Designing a nanobody against a bacterial MarR family regulator

A phenylalanine stands out in the helical site on this target, a bacterial DNA-binding transcriptional regulator of the MarR family. Its ring helps line a largely hydrophobic pocket that holds a tryptophan of the starting nanobody (VHH).

Target sequence: MKTNQNFSEISRAYSDTSMLMHEAIARKAGLSGTDHKYLGLIMKNGEMTAGKIAEVTGLTTGSVTGLIDRLEKKQLVRRKADKNDRRKVLIVPDEKKAMELLQPVFTELQKRTQELIHTFSQKELDAIMSYLLSATEIMKTLTNDLKK

Starting nanobody: QVQLQESGGGLVQPGSSLRLSCAASGFAFDWYFMHWVRQAPGKGPEWVSIIWNDGDNTNYATSVKGRFSISRDNPSKTLYLQMNSLRPEDSAVYYCAREDPWYGDIIIPLLLLDYRGQGTQVTVSS

Backbone model:
């Protein structure tokens, strides 16, 4: 058996399983998997304009508007006027509401992950991290190239 | 806005003790696993310690185990690192970090950690 084939099979299974896991998590909040991931990005960055959300996600302005509308309907974000420019609208995530829905799942995942990580040495974790950082850069570069 | 503010660092001699604090605001602190990470000049970040959201479970890097103790006070939204028997190799900027609640595809502490503070400098020299 060739090492390249085993790595490819493992990577594909991981990617498919991760996608299915995110869909299952998102259903707990009544969201699609993609809307759940974009909510996470908004939560990480804090309040932003719709334009900034489009910039960081790569979504069109129409797609961002639809995303915001779906999240607002579920009370996961709200619109707020900017103090410094009342013509600007800020999209503010509601951390309390999001975490009330998702914290039990996230806590369970964190516990299982912590147990897994402790089965590896620091040297092994460093190697895994190095691969993931390099792979992330490859994906970012390709994504940017495809937008041209 | 999520904010983390580290304090308590300083210049000390080998064998000394220091207690670092991390004041958290803008998020539900008691829902998150919290970490300490340190970075020495010219090196990548080094994970130091974790404490679970309830405070009952902790773990440490081998290099600090037995010398450092992580704790938290959820009512005051404060994370601590008690550092005893300090060595010159412990010299670094120390950051607290919350674990990202939106887990991605990969679950490795340094890639999942959300750093928001400027850190606190610990310098141990003879």
């Amino acid at each position: 058996m060739k090492t390249n084939q085993n790595f490819s099979e493992i990577s594909r299974a991981y990617s498919d399983t991760s996608m299915l896991m995110h869909e299952a998590i998102a259903r707990k909040a009544g969201l699609s998997g993609t809307d759940h991931k974009y909510l996470g990005l908004i939560m990480k960055n804090g309040e932003m304009t719709a334009g900034k959300i489009a910039e960081v996600t790569g979504l069109t302005t129409g797609s961002v508007t639809g995303l915001i509308d779906r999240l607002e309907k579920k009370q996961l974000v709200r619109r707020k006027a900017d103090k410094n420019d009342r013509r600007k609208v800020l999209i503010v995530p509601d951390e309390k509401k999001a975490m009330e829905l998702l914290q039990p799942v996230f806590t369970e995942l964190q516990k299982r992950t912590q147990e897994l990580i402790h089965t590896f040495s620091q040297k092994e974790l460093d190697a895994i991290m190095s691969y993931l950082l390099s792979a992330t850069e490859i994906m970012k570069t390709l994504t940017n190239d495809l937008k041209k | 806005q999520v904010q983390l503010q580290e304090s308590g660092g300083g210049l000390v001699q080998p064998g000394s003790s220091l207690r670092l604090s991390c004041a958290a605001s803008g998020f539900a602190f008691d829902w998150y696993f919290m970490h300490w990470v340190r970075q020495a000049p010219g090196k990548g970040p080094e994970w130091v310690s974790i404490i679970w959201n309830d405070g009952d479970n902790t773990n440490y890097a081998t290099s600090v185990k037995g010398r450092f103790s992580i704790s938290r006070d959820n009512p005051s939204k404060t994370l601590y690192l008690q550092m005893n028997s300090l060595r010159p190799e412990d010299s670094a900027v120390y950051y607290c970090a919350r674990e990202d609640p939106w887990y991605g595809d990969i679950i490795i502490p340094l890639l999942l950690l959300d750093y928001r503070g400027q850190g606190t400098q610990v310098t141990v020299s003879s």

That residue is target Phe106, and it meets binder Pro101 and Trp102 in CDR3, the third binding loop. Farther along, CDR3 reaches a nonpolar patch that includes target Ile117, Met129 and Leu132, while CDR1 and CDR2 follow the more polar stretch from target Glu95 to His118. Numbering is sequential along each chain and follows no antibody scheme.

However plausible they look, all structures and binding effects here are computed, and none is measured. Each design is built on, and compared with, the best one so far, called the template.

Design 1. In terms of predicted binding, I108W with P109L is neither a gain nor a loss relative to the starting template. In CDR3, Ile108 lies against target Ile128, Met129 and Leu132, whereas the bulkier tryptophan only grazes Thr113. Leu109 keeps the proline's contact with target Ile117, and binder Ala28 gains a backbone hydrogen bond to target Glu95. Losses and gains may offset each other, and the template stays.

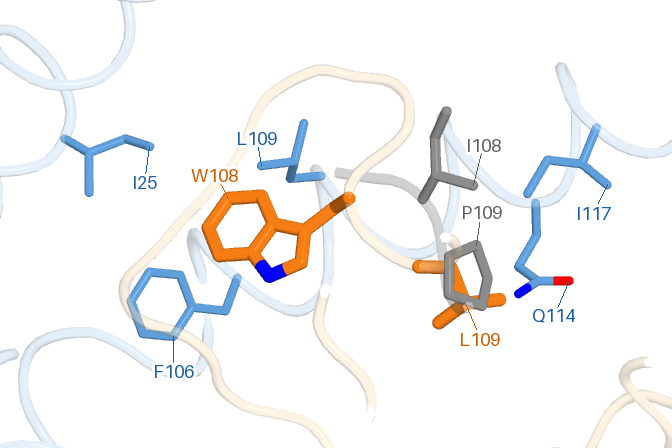
I108W and P109L near target Phe106, Gln114 and Ile117, with the old binder laid onto the new pose, old side chains in gray, new ones in orange and target residues in blue. The close-ups each come from a single predicted structure, whose polar contacts are dashed; only those that persist from model to model count as bonds in the text.

Design 2. W31F and I108P, applied together, yield a binder predicted to be tighter. In CDR1, Phe31 keeps the tryptophan's contacts with target Met99, Glu100 and Gln103 and adds Lys96, but loses a backbone hydrogen bond to Gln103. Pro108 retains only target Ile128. Binder Ile106 and Leu111 pick up target Leu109 and Met129, respectively, while binder Asp105 loses its packing against target Tyr14. Proline may favorably stiffen CDR3, though neither substitution can be credited alone. Both enter the template.

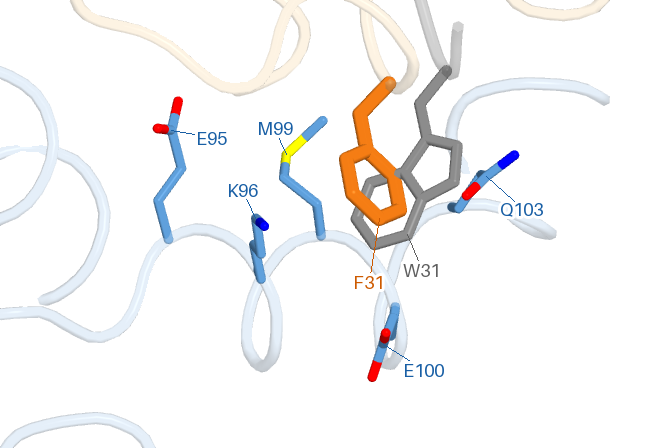
W31F beside target Lys96, Met99, Glu100 and Gln103.

Design 3. With G104R, computed affinity remains about that of the template. This CDR3 position keeps its backbone hydrogen bond to target His22, and the long arginine side chain adds contacts with target Phe106, Leu109 and Gln110. Binder Ile106 meanwhile lets go of target Leu109, so the new packing may partly just replace the old. Glycine stays.

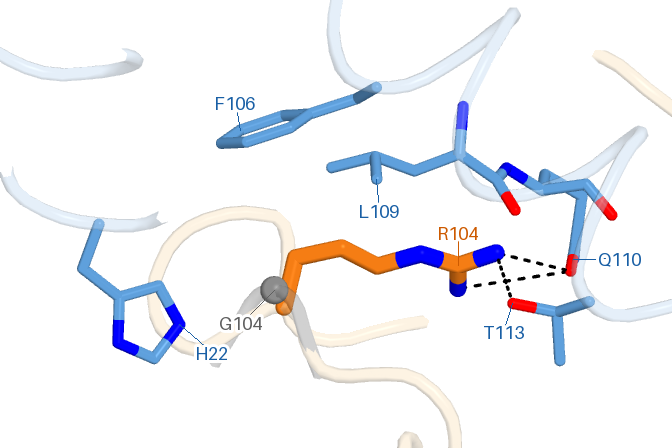
G104R with target His22, Phe106, Leu109 and Gln110.

Design 4. The expected effect of L111F is that binding gets neither stronger nor weaker. Leucine and phenylalanine at this CDR3 position both rest against target Met129, Leu132 and Leu133. The patch appears to accept either hydrophobic shape, and the larger ring finds no new partner. The template keeps leucine.

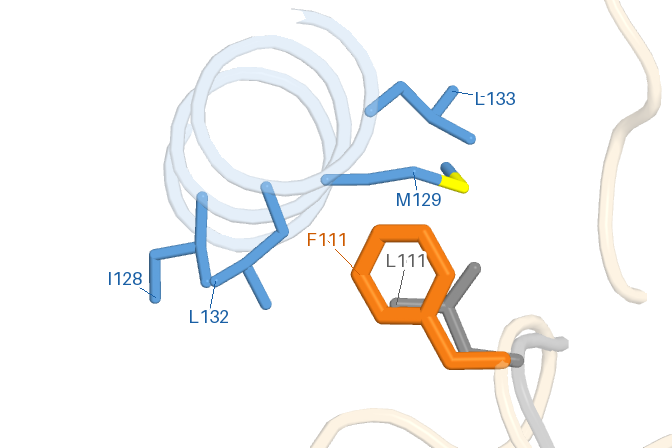
L111F beside target Met129, Leu132 and Leu133.

Design 5. After A28L and I106P, the binder is predicted to gain affinity over the template. In CDR1, Leu28 preserves alanine's packing and backbone hydrogen bond with target Glu95 and extends to Lys96, whose long side chain offers nonpolar surface. In CDR3, Pro106 keeps target Thr113 but gives up Leu109. Nearby, binder Asp105 gains contact with target Tyr14 and a hydrogen bond to His22, and binder Pro108 reaches target Met129. Added packing and a more settled loop could both contribute, and both substitutions are carried forward.

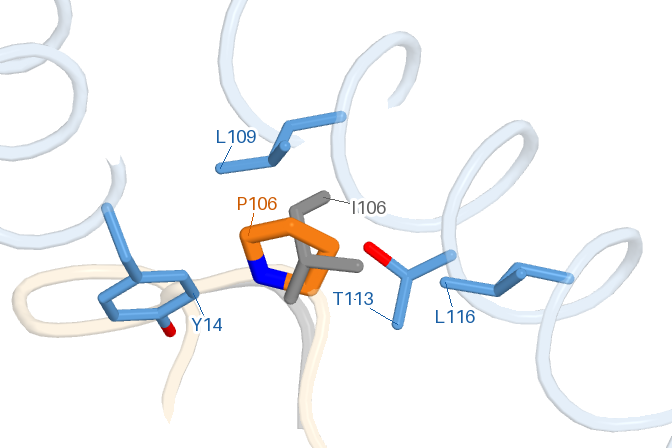
I106P among target Tyr14, Leu109, Thr113 and Leu116.

Design 6. In terms of modelled binding, N53D is no real advance or setback. In CDR2, Asn53 only brushes target Gln103, whereas aspartate accepts a hydrogen bond from it. Such a bond must compete with water, which may be why it brings no clear benefit. The template is unchanged.

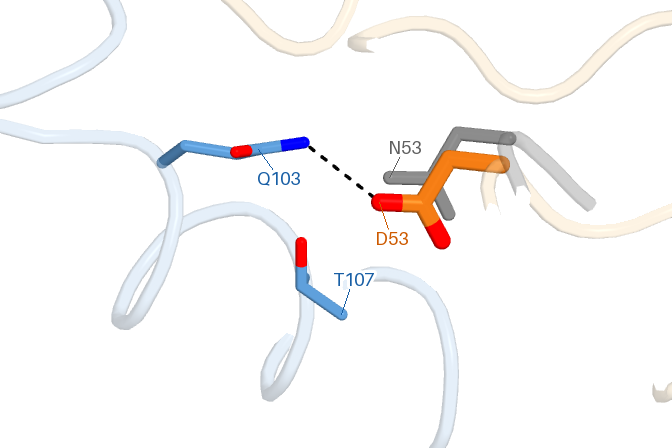
N53D near target Gln103 and Thr107.

Design 7. W52S and N53D, applied to the template, yield a tighter predicted binder. Trp52 in CDR2 leans on target Lys111, while serine has no lasting contact. Asp53, however, now hydrogen bonds to both target Gln103 and Thr107. Since N53D alone changes little, W52S makes the difference in this setting, perhaps because removing the large ring lets the aspartate settle closer. Both substitutions join the template.

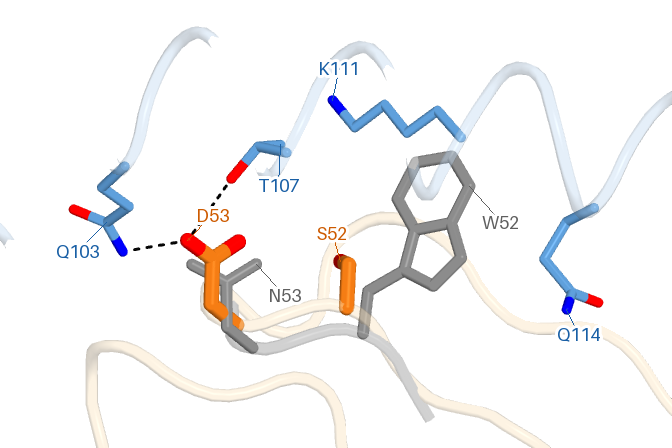
W52S and N53D with target Gln103, Thr107 and Lys111.

Design 8. With D105Q and P109M, computed affinity falls far below the template's. Asp105 in CDR3 hydrogen bonds to target Tyr14, Ser18 and His22; the longer, neutral glutamine keeps the bonds to Tyr14 and Ser18 but merely touches His22. Met109 meets target Thr113 and Gln114 in place of Ile117. Binder Asp53 also loses its bond to target Thr107, and binder Pro106 its contact with Thr113. Either substitution could be disturbing the loop's fit, and neither is kept.

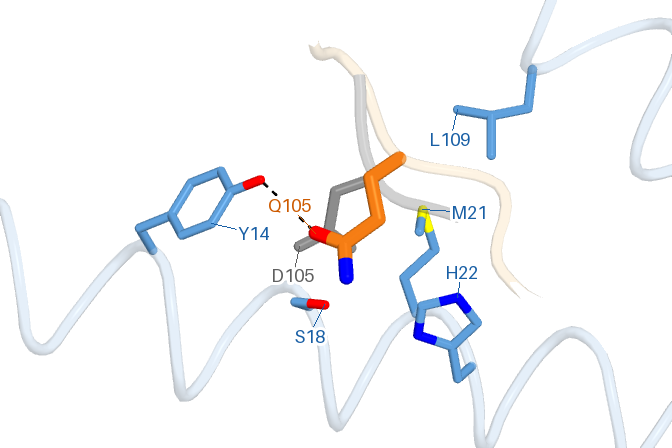
D105Q facing target Tyr14, Ser18 and His22.

Design 9. The predicted effect of G104L with P108L is that binding gets much weaker. Leu104 touches target Leu109 and Gln110 but lacks glycine's backbone hydrogen bond to His22. Leu108 reaches only target Leu132, where proline covers Ile117, Ile128 and Met129. Binder Asp53 loses its bond to target Thr107. A new backbone bond from binder Phe31 to target Gln103 and a contact between binder Pro101 and target Met99 apparently cannot compensate. The template stands.

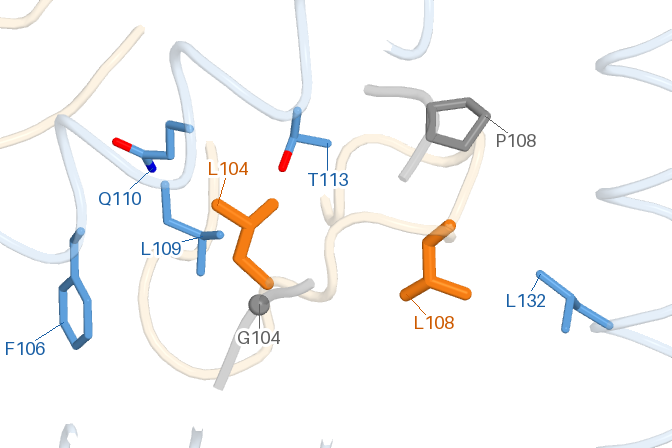
G104L and P108L near target Leu109, Gln110 and Leu132, with the old binder laid onto the new pose.

Design 10. After F33D and P101F, the binder is expected to show a large loss in affinity. In the template, Phe33 of CDR1 covers target Thr107, Gln110 and Lys111, and Pro101 of CDR3 sits against target Phe106. The variant cannot be placed reliably, so there are no new contacts to interpret. Exchanging a ring for a charge may remove useful packing, and added bulk beside binder Trp102 may crowd the pocket. Both substitutions are dropped.

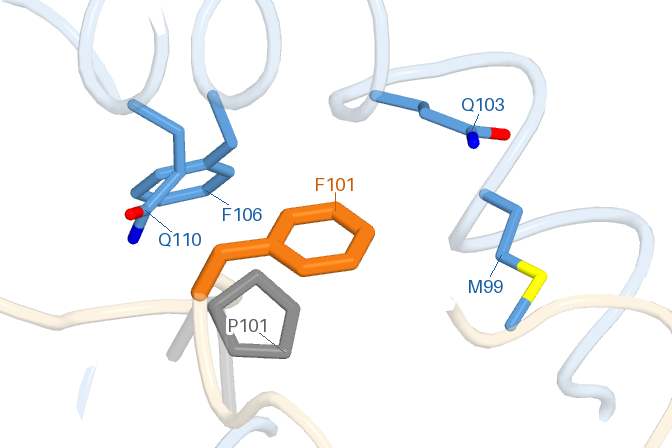
P101F with target Met99, Gln103, Phe106 and Gln110.

Design 11. In terms of predicted binding, F31Y with Y103S is about level with the template. Tyr31 keeps target Met99 and Gln103 but loses Glu100. In CDR3, Tyr103 lies against target His22 and Lys37, while the small serine scarcely reaches His22; binder Asp105 also stops packing against target Tyr14. The contacts do not explain why these losses cost so little. Neither substitution is adopted.

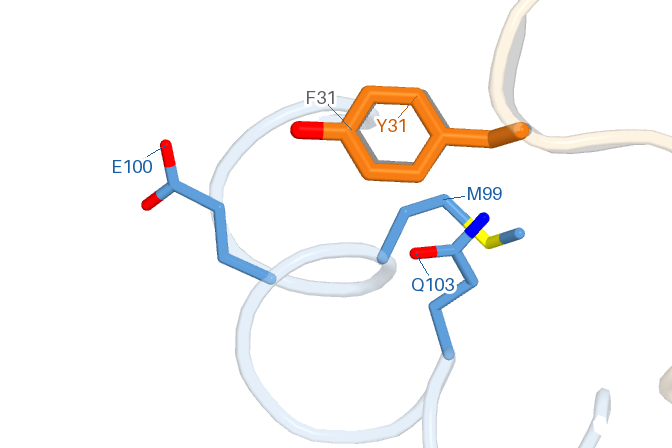
F31Y beside target Met99, Glu100 and Gln103.

Design 12. Y103S and P108I together yield a binder predicted to be far looser. Neither new side chain stays in touch with the target, so position 103 gives up target His22 and Lys37, and position 108 gives up Ile117, Ile128 and Met129. Because Y103S is tolerated in design 11, suspicion falls on P108I or on the combination. Isoleucine does reach the patch in the starting nanobody, which suggests that its fit depends on the surrounding loop. The template is retained.

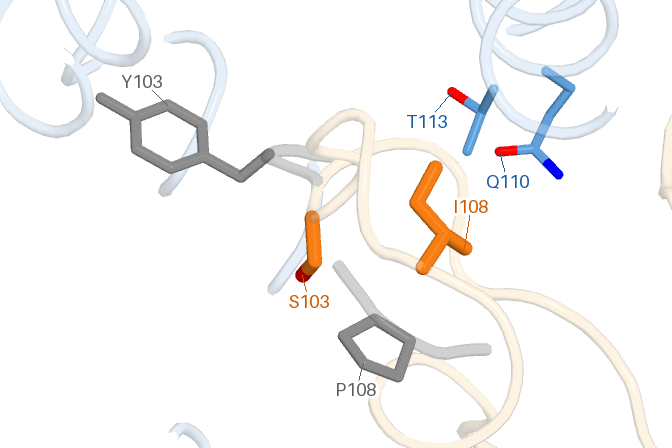
Y103S and P108I with target Gln110 and Thr113, the old binder laid onto the new pose.

Design 13. With N57L, computed affinity improves over the template. Asn57 in CDR2 touches target Lys111, and leucine spans both Lys111 and Gln114. Binder Asn59 also gains a hydrogen bond to that glutamine. Lysine and glutamine carry their polar tips on hydrocarbon stems, which probably explains why leucine suits this spot. It enters the template.

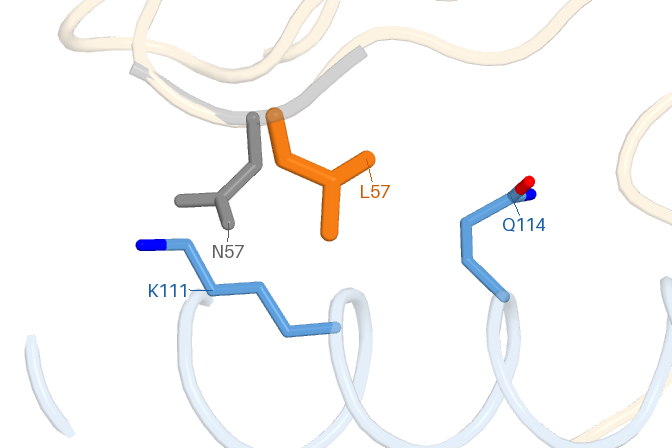
N57L beside target Lys111 and Gln114.

Design 14. The expected effect of D30E with F31Y is that binding stays much the same. Either acid at CDR1 position 30 makes only glancing contact with target Gln103. Tyr31 again holds target Met99 and Gln103 without Glu100, and its hydroxyl adds no hydrogen bond to the target. Neither conservative substitution is carried forward.

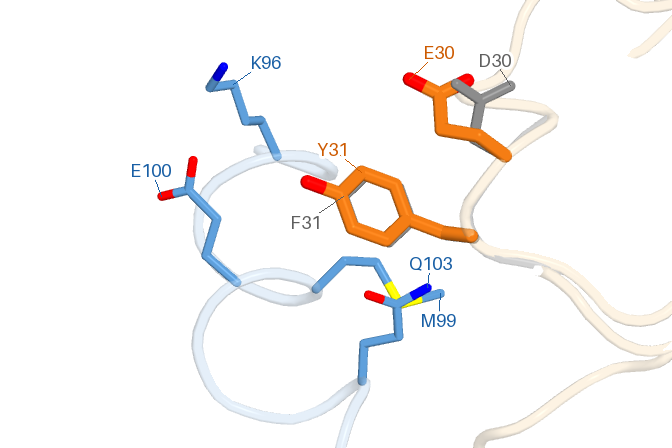
D30E and F31Y near target Met99, Glu100 and Gln103.

Design 15. After G104V and L110Y, the binder shows predicted parity with the template. Val104 loses the backbone hydrogen bond to target His22 and only skims Met21, His22 and Leu109. Tyr110, also in CDR3, contacts target Met129 as leucine does. A new salt bridge between binder Asp54 and target Lys111 may offset the lost bond. The template does not change.

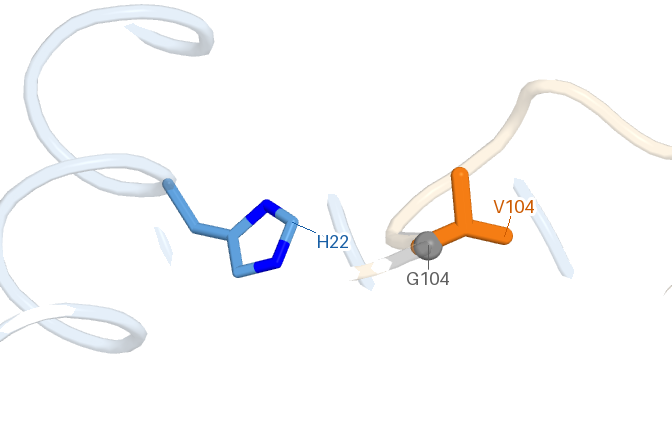
G104V next to target His22.

Design 16. In terms of modelled binding, E99T with D105W is a long step backward. In CDR3, the shorter Thr99 still touches target Gln110 but lacks glutamate's hydrogen bond to it. Trp105 lies against target Ser18, Met21 and His22, forfeiting aspartate's bonds to Tyr14, Ser18 and His22. Binder Tyr103 and Gly104 lose their hold on target His22, and binder Pro108 loses target Ile128. Bulk seems a poor replacement for this polar network, though the two substitutions cannot be separated. Both are discarded.

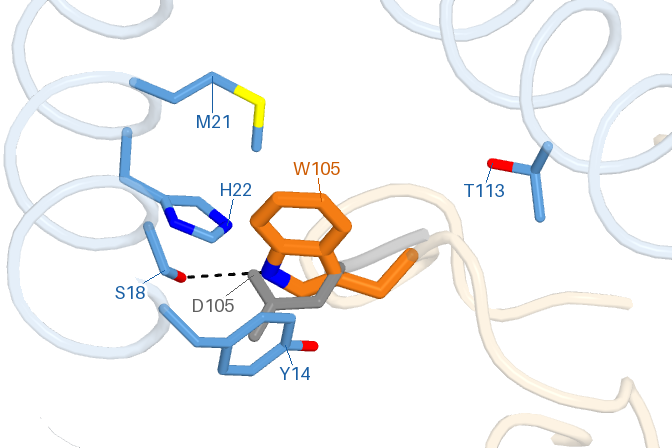
D105W among target Tyr14, Ser18, Met21 and His22.

Design 17. G104L, applied alone, yields a looser predicted binder. Leucine contacts target His22, Ile25, His36, Phe106 and Leu109, but the backbone hydrogen bond to His22 disappears. Binder Tyr103 loses target His22 and Lys37, and target Met99 exchanges binder Trp102 for Pro101. Arginine is tolerated here, and the valine design loses the same bond without a net penalty, so neither size nor that bond is a full explanation. Leucine's disturbance of its neighbors may add to the cost. Glycine stays.

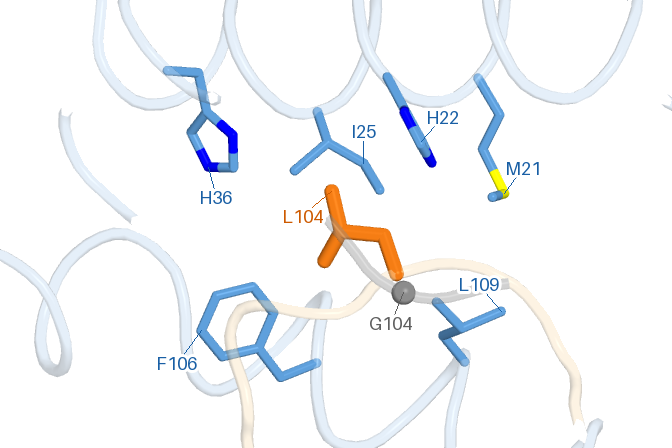
G104L among target His22, Ile25, His36, Phe106 and Leu109.

The best overall is design 13, which carries A28L, W31F, W52S, N53D, N57L, I106P and I108P. It is predicted to bind far better than the starting nanobody, and its interface is modelled with confidence.

Final sequence: QVQLQESGGGLVQPGSSLRLSCAASGFLFDFYFMHWVRQAPGKGPEWVSIISDDGDLTNYATSVKGRFSISRDNPSKTLYLQMNSLRPEDSAVYYCAREDPWYGDPIPPLLLLDYRGQGTQVTVSS

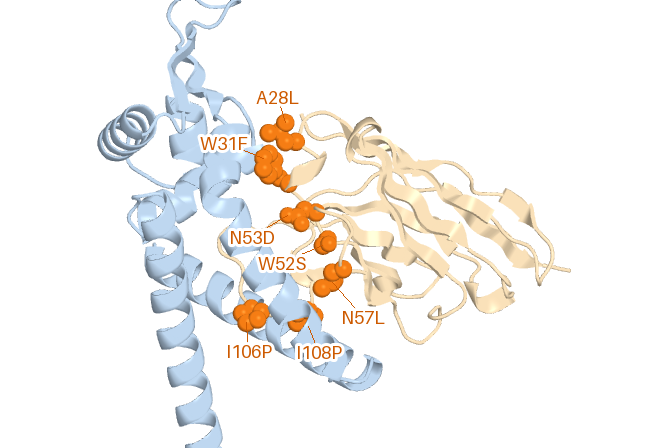
The whole final complex, with the target in pale blue, the binder in pale orange and side chains that differ from the start as orange spheres.

The predictions favor a binder whose CDR3 joins hydrophobic packing to specific hydrogen bonds. Trp102, never varied here, fills the pocket at target Phe106, with Pro101 alongside. A short acid at binder position 105 suits target Tyr14, Ser18 and His22, and nothing tried at 104 improves on glycine. Prolines at 106, 108 and 109, followed by leucine or aromatic side chains at 110 and 111, fit the surface from target Thr113 to Leu133.

In CDR1, the favored binder has leucine at 28 and aromatic rings at 31 and 33. In CDR2, it pairs a small residue at 52 with Asp53, which bonds to target Gln103 and Thr107, and sets Leu57 across target Lys111 and Gln114. The predictions argue against leucine at 104 and, on the evidence of paired substitutions only, against replacing Asp105 or Pro108, or changing Phe33 and Pro101 together. Larger side chains are best avoided where they displace existing hydrogen bonds and the contacts of their neighbors.